A glutamate on a helix of YjqA, an uncharacterized protein from Bacillus subtilis, lay at the center of the target site, where a starting nanobody surrounded it with charged and nonpolar side chains.

Target sequence: MGFIDGLLGNASTLSTAAVQEELAHILLEGEKVEAAFKLVRDLIVFTDKRLILVDKQGITGKKTEFQSIPYKSISRFSVETAGRFDLDSELKIWISGAELPAVSKQFKKDESIYDIQKVLAAVCM

Starting nanobody: EVQLVESGGGLVQPGGSLRLSCAASGFIFEEYRMSWVRQAPGKGLEWIGRIDALEFESYNPSLKSLVTISRDNSKNTLYLQMNSLRAEDTATYYCARERRLPNTYTYVMDIWGQGTTVTVSS

A model of the two together, with the target as the first chain:
């Protein structure tokens, strides 16, 4: 039973089986994807071991960054909602010792930010 | 019985647009990468692009501005949107399933559809 499924029900916006297969080259043997959220060019992936951020960068999308963040290194996170006529929101995640956020992700009319925030709370405490 | 069936081909005028569909059956569609490939008369196969199981797209650079690949996992259907078509885009268009080879990170196209023909002509 996955920790995240047991706590939050079905929080993922992607099939965890699909993510497990596509990230086979990044995941450790036996490492399980527990939740995954797709943004326009990015993935936010929670495993039983770490947070993995998949970032498709550049105008052409030719480069992909895989950033692993141990849950213990996450020092704080925030959700900022947009103003009245701008329905966007922003998730920021800091790691220990960093002045600037390690992660800053925009959500345009996408309420999955709140599910992601709940998963962050669950895995960080 | 794993099957891929393309549809939506036909005659279109230069400058026109066309959307092709590929209906998949017999496998868990959302877990596989899917590709479009075309073959002009008398020519070899030309890879158009792919959409992976996470819905990230990759394209042949020479075709990137002309095509868009998408998928609808709830309908087990792959799509190819083509715009600003030219006579040189006349071809048979195939969808293909990509499968990762065991113990590698290499993908191969293991299942192909029969193809649908697009003719761009006045």

The glutamate was target Glu22. Numbering runs sequentially along each chain rather than by an antibody scheme, and all edits were in the binder's three binding loops, CDR1 to CDR3. Structures and the effects of edits alike came from computational prediction, not measurement. Each candidate was made from, and compared with, the best sequence so far, called the working design.

## Candidate 1

Threonine in place of Glu30, proline in place of Glu55, methionine in place of Phe56 and aspartate in place of Tyr105 were together predicted to weaken binding. The original residues, spread over all three loops, had touched target Ser15, formed a salt bridge with Lys38, and laid aromatic rings against Leu43, Lys56, Ala24 and His25. The edited binder could not be placed reliably, so no single loss could be blamed, and the starting design was retained.

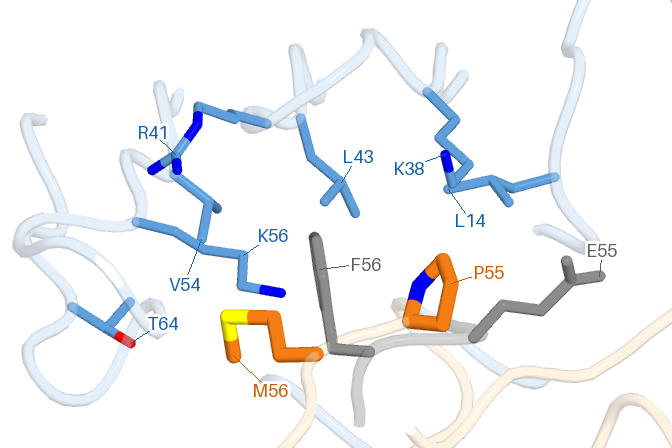
Methionine in place of Phe56 and proline in place of Glu55, with old side chains gray, new ones orange and target residues, including Lys38, Leu43 and Lys56, blue. These views use one predicted model apiece and draw its polar contacts as dashes; the discussion ignores those that don't recur across predictions.

## Candidate 2

Predicted binding was weaker with isoleucine in place of Leu54, proline in place of Leu101, glycine in place of Thr106 and alanine in place of Val108. Only Leu54, in CDR2, had made steady contact, resting against target Val19, Glu22 and Leu43. No dependable pose emerged. Isoleucine's different branching may have fitted that patch poorly, or the other edits may have reshaped CDR3. None was kept.

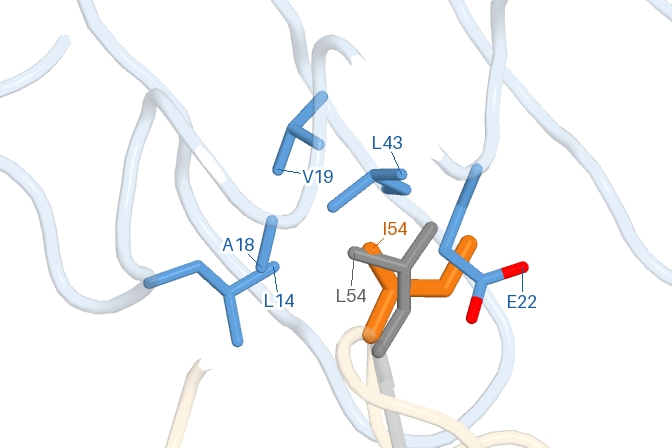
Isoleucine in place of Leu54, with target Val19, Glu22 and Leu43.

## Candidate 3

Histidine in place of Tyr107, in CDR3, left predicted binding about the same and was not adopted. Tyrosine had only grazed target Glu21 and Glu22, so there was probably little to lose when histidine made no lasting contact. Elsewhere, binder Lys64 reached target Thr60, while binder Glu55 lost its salt bridge to target Lys38.

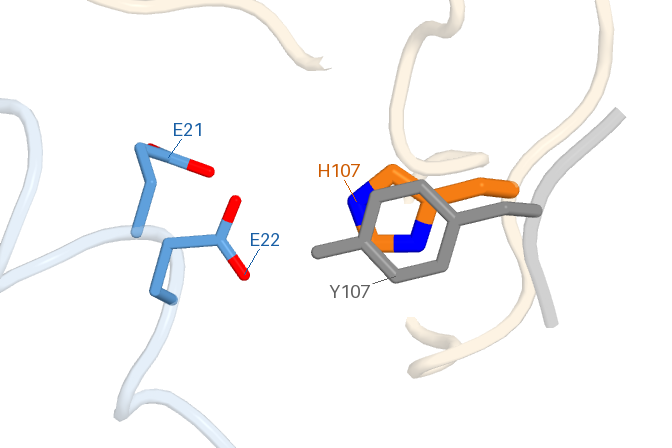
Histidine in place of Tyr107, with target Glu21 and Glu22.

## Candidate 4

Lysine in place of Leu54 was computed to be unfavorable and was discarded. Leucine had occupied the patch formed by target Val19, Glu22 and Leu43, whereas with lysine the binder's position became uncertain. Despite the nearby glutamate, a charged side chain apparently could not replace nonpolar packing against valine and leucine.

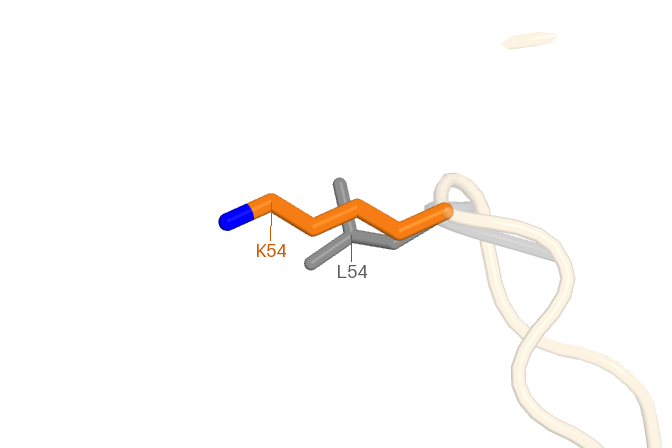
Lysine in place of Leu54, with the old binder overlaid on the new pose and no target residue near enough to draw.

## Candidate 5

With glycine in place of Ala53, glycine in place of Asn103 and tryptophan in place of Tyr107, predicted binding was far stronger, and this became the working design. In CDR2, Gly53 kept the backbone hydrogen bond to target Glu22 but gave up alanine's packing against Ala18 and Glu22. In CDR3, the larger ring of Trp107 lay against target Glu21 and Glu22, while position 103 still made no steady contact. Binder Glu55 traded its salt bridge with target Lys38 for contact with Leu14, and binder Arg100 reached target Ala24. This candidate alone could not apportion the gain among the edits.

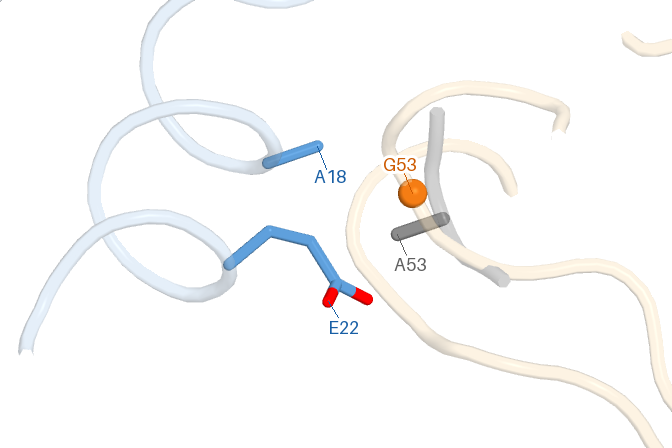
Glycine in place of Ala53, with target Ala18 and Glu22.

## Candidate 6

Alanine in place of Gly53, a single reversal, was predicted to weaken binding, so glycine stayed. The backbone hydrogen bond to target Glu22 survived, and alanine again pressed against that residue. Contacts shifted nearby: binder Glu31 moved from target Ala17 to Ser15 and Ala18, and binder Glu55 left target Leu14. Even a methyl group may therefore have disturbed how the loop sat on the helix, which suggested that glycine had contributed to the preceding gain.

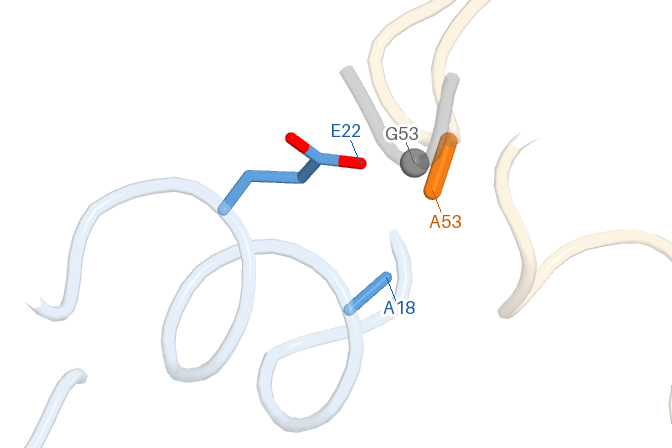
Alanine in place of Gly53, with target Ala18 and Glu22.

## Candidate 7

A binder with leucine in place of Gly53, isoleucine in place of Leu54, tryptophan in place of Phe56 and threonine in place of Trp107 was predicted to bind far worse and was dropped. Positions 53, 54 and 107 had all engaged target Glu22, and Phe56 had lain against target Lys38, Arg41, Val54 and Lys56. Crowding at position 53 would fit the alanine result, but the edits were not separated and the new pose was too uncertain to interpret.

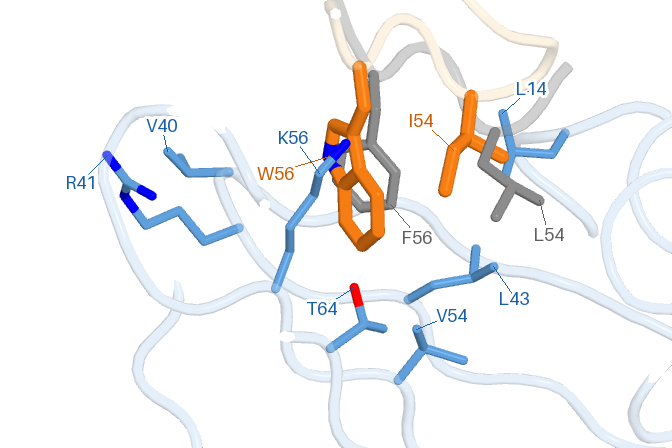
Tryptophan in place of Phe56 and isoleucine in place of Leu54, with target residues including Arg41, Leu43, Val54 and Lys56.

## Candidate 8

Leucine in place of Glu55, tyrosine in place of Ser58 and isoleucine in place of Leu101 were computed to be roughly neutral, leaving the working design unchanged. In CDR2, Leu55 touched target Leu14 as glutamate had, and Tyr58 formed a hydrogen bond to target Lys56 that the shorter serine had lacked. Position 101 stayed out of steady contact, while binder Glu30 met target Ser15. The added contacts brought no evident net benefit.

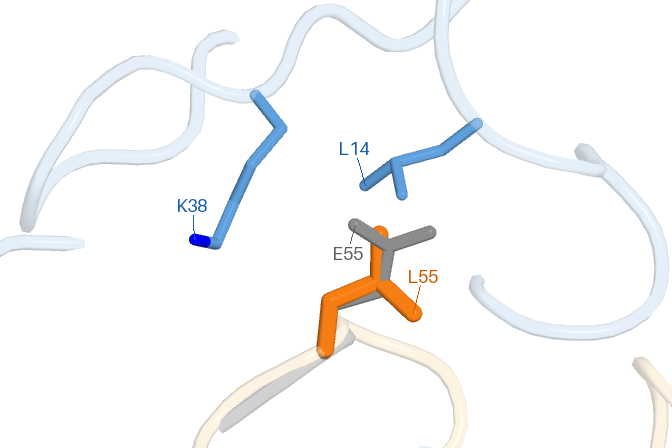
Leucine in place of Glu55, with target Leu14 and Lys38.

## Candidate 9

Lysine in place of Arg33, tyrosine in place of Asp52 and valine in place of Leu54 made the nanobody far less likely to bind, by the model, and were rejected. All three original residues had contacted target Glu22, with Arg33 of CDR1 supplying a salt bridge. No reliable arrangement of the complex remained. A disrupted charge pair, a bulky ring and a shortened nonpolar side chain were all plausible causes.

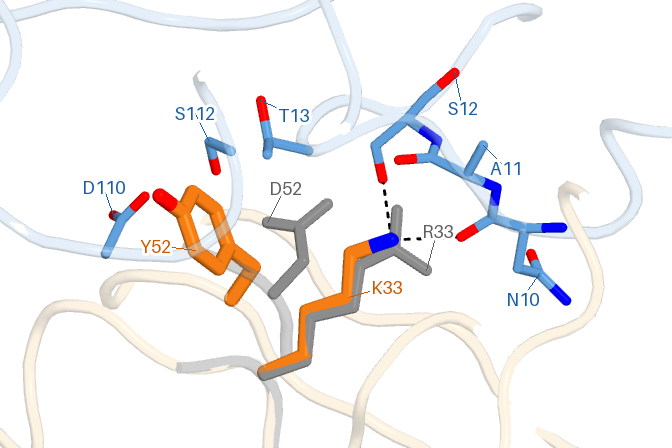
Lysine in place of Arg33 and tyrosine in place of Asp52, with the old binder overlaid on the new pose beside target Asn10 to Thr13, Asp110 and Ser112.

## Candidate 10

Predicted binding was slightly stronger with leucine in place of Glu55, tyrosine in place of Ser58, glutamate in place of Thr106 and alanine in place of Val108, and all four were carried forward. As in candidate 8, Leu55 gave target Leu14 a nonpolar partner and Tyr58 gained a hydrogen bond to target Lys56. Positions 106 and 108 in CDR3 had no steady contact before or after, so the contacts did not explain why this combination fared better.

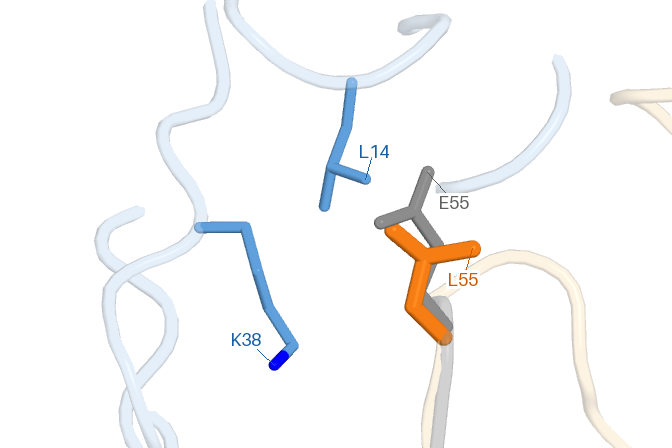
Leucine in place of Glu55, shown with target Leu14 and Lys38.

## Candidate 11

Tyrosine in place of Trp107 made little difference to predicted binding, and tryptophan was retained. The smaller ring only brushed target Glu21 and Glu22, while binder Arg100 gained packing against Glu21 and binder Glu30 a hydrogen bond to target Ser15. Tryptophan's fuller contact thus seemed dispensable in this setting.

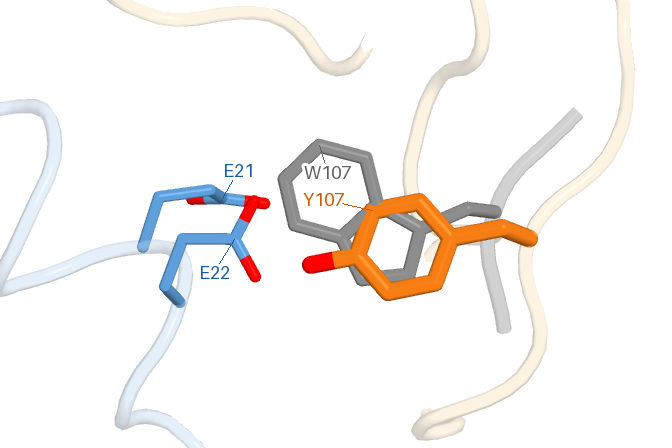
Tyrosine in place of Trp107, with target Glu21 and Glu22.

## Candidate 12

The combination of threonine in place of Ile28, alanine in place of Gly53, glutamate in place of Leu55 and phenylalanine in place of Trp107 was computed to be unfavorable and was set aside. Ala53 pressed against target Ala18 and Glu22, and Glu55 left target Leu14 for a glancing contact with Lys38. Phe107 scarcely reached target Glu21 and Glu22, and position 28 in CDR1 remained off the interface. Alanine was a likely contributor, given candidate 6, although the other edits may also have mattered.

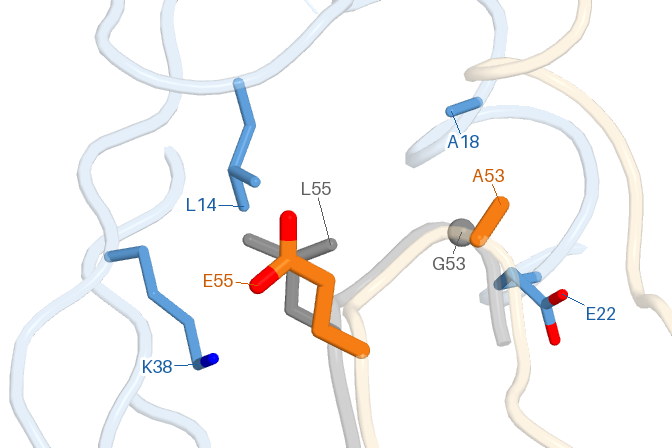
Alanine in place of Gly53 and glutamate in place of Leu55, with target Leu14, Ala18, Glu22 and Lys38.

## Candidate 13

With asparagine in place of Asp52, in CDR2, the nanobody was predicted to bind about equally well, and the edit was not kept. The neutral amide preserved contact with target Glu22 while removing a close pairing of negative charges. Binder Tyr58 exchanged its hydrogen bond to target Lys56 for packing, and binder Glu57 and Lys64 gained hydrogen bonds to target Lys56 and Thr60, respectively. The repulsion may have cost little because binder Arg33 offered a positive charge nearby.

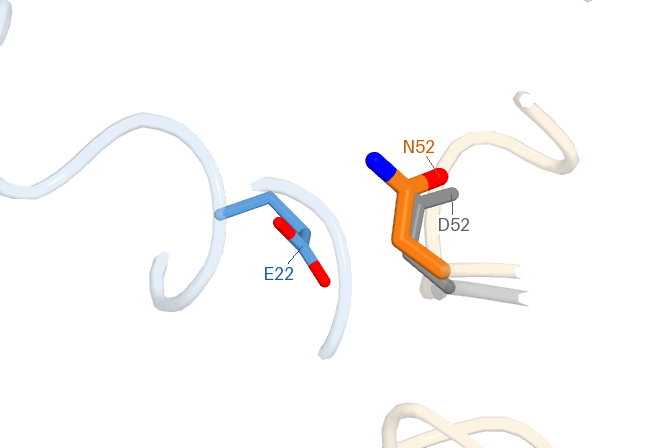
Asparagine in place of Asp52, with target Glu22.

## Candidate 14

Alanine in place of Gly53, glycine in place of Leu55, tyrosine in place of Trp107 and isoleucine in place of Met109 were predicted to weaken binding and were not carried forward. Ala53 again pressed on target Glu22, and Gly55 replaced packing against target Leu14 with a backbone hydrogen bond to Lys38. Binder Leu54 lost target Leu43 and gained Leu14 and Ala18. In CDR3, Tyr107 made only faint contact and position 109 still had no steady partner. Since tyrosine alone had been tolerated, the rearranged CDR2 seemed the likelier cause.

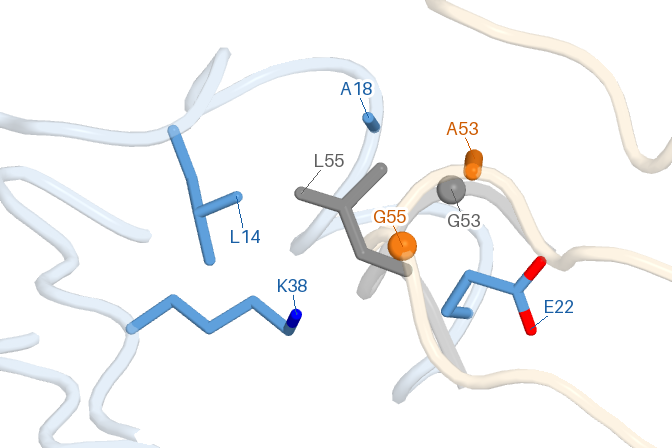
Alanine in place of Gly53 and glycine in place of Leu55, with target Leu14, Ala18, Glu22 and Lys38.

## Candidate 15

Predicted binding was weaker with asparagine in place of Tyr105, so this CDR3 tyrosine stayed. Its ring had covered target Ala24 and His25, whereas asparagine reached only His25. Binder Arg100 also lost its packing against target Ala24, and Trp107 against target Glu21. The broad ring probably both covered the helix and helped seat the neighboring loop residues.

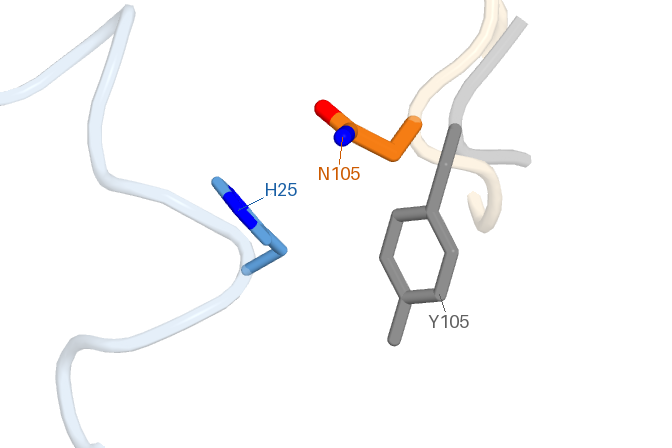
Asparagine in place of Tyr105, with the old binder overlaid on the new pose beside target His25.

## Candidate 16

Valine in place of Glu31, in CDR1, was predicted to strengthen binding slightly and was adopted. Both side chains rested against target Ala17, so the contacts alone did not account for the difference. A compact nonpolar residue may have suited alanine's methyl group better than a charged one.

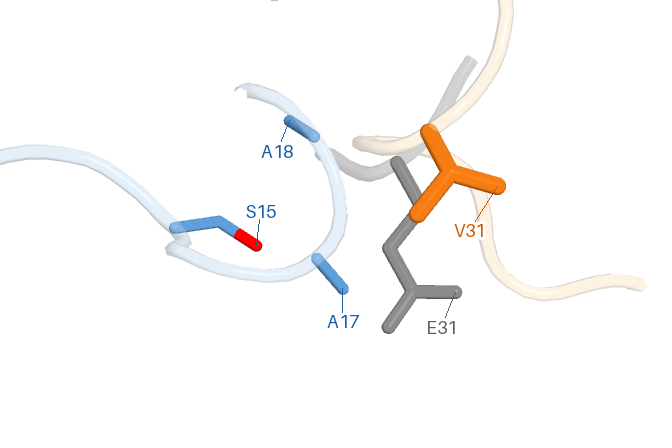
Valine in place of Glu31, with target Ser15, Ala17 and Ala18.

## The final design and what the target favored

Candidate 16 was the best design overall. It carried Val31, Gly53, Leu55, Tyr58, Gly103, Glu106, Trp107 and Ala108 and was predicted to bind far better than the start, although confidence in its modelled interface was moderate.

Final nanobody: EVQLVESGGGLVQPGGSLRLSCAASGFIFEVYRMSWVRQAPGKGLEWIGRIDGLLFEYYNPSLKSLVTISRDNSKNTLYLQMNSLRAEDTATYYCARERRLPGTYEWAMDIWGQGTTVTVSS

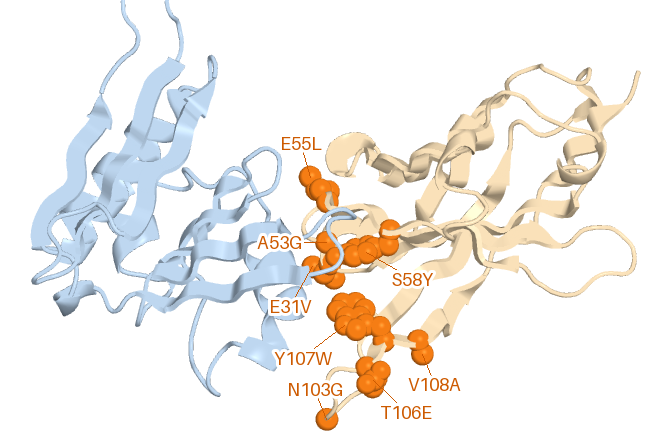
The final complex, with the target pale blue, the binder pale orange and side chains that differ from the start as orange spheres.

The predictions favored a binder fitted closely around target Glu22 and its helix. Single edits gave the clearest support to glycine at binder position 53, offering Glu22 a backbone hydrogen bond without added bulk; nonpolar leucine at 54, against target Val19, Leu23 and Leu43; and aromatic tyrosine at 105, over target Ala24 and His25. Binder Arg33 and Arg100 formed salt bridges with target Glu22 and Glu21, respectively, and Phe56 covered target Leu43 and nearby basic side chains, but none of these three was varied alone.

Valine at binder position 31 was slightly favored, while Leu55 and Tyr58 accompanied a small gain only alongside other edits. Position 107 tolerated several aromatic rings, and position 52 accepted aspartate or asparagine. The predictions argued against adding even a methyl group at 53, placing a positive charge at 54, or exchanging the ring at 105 for a short polar side chain.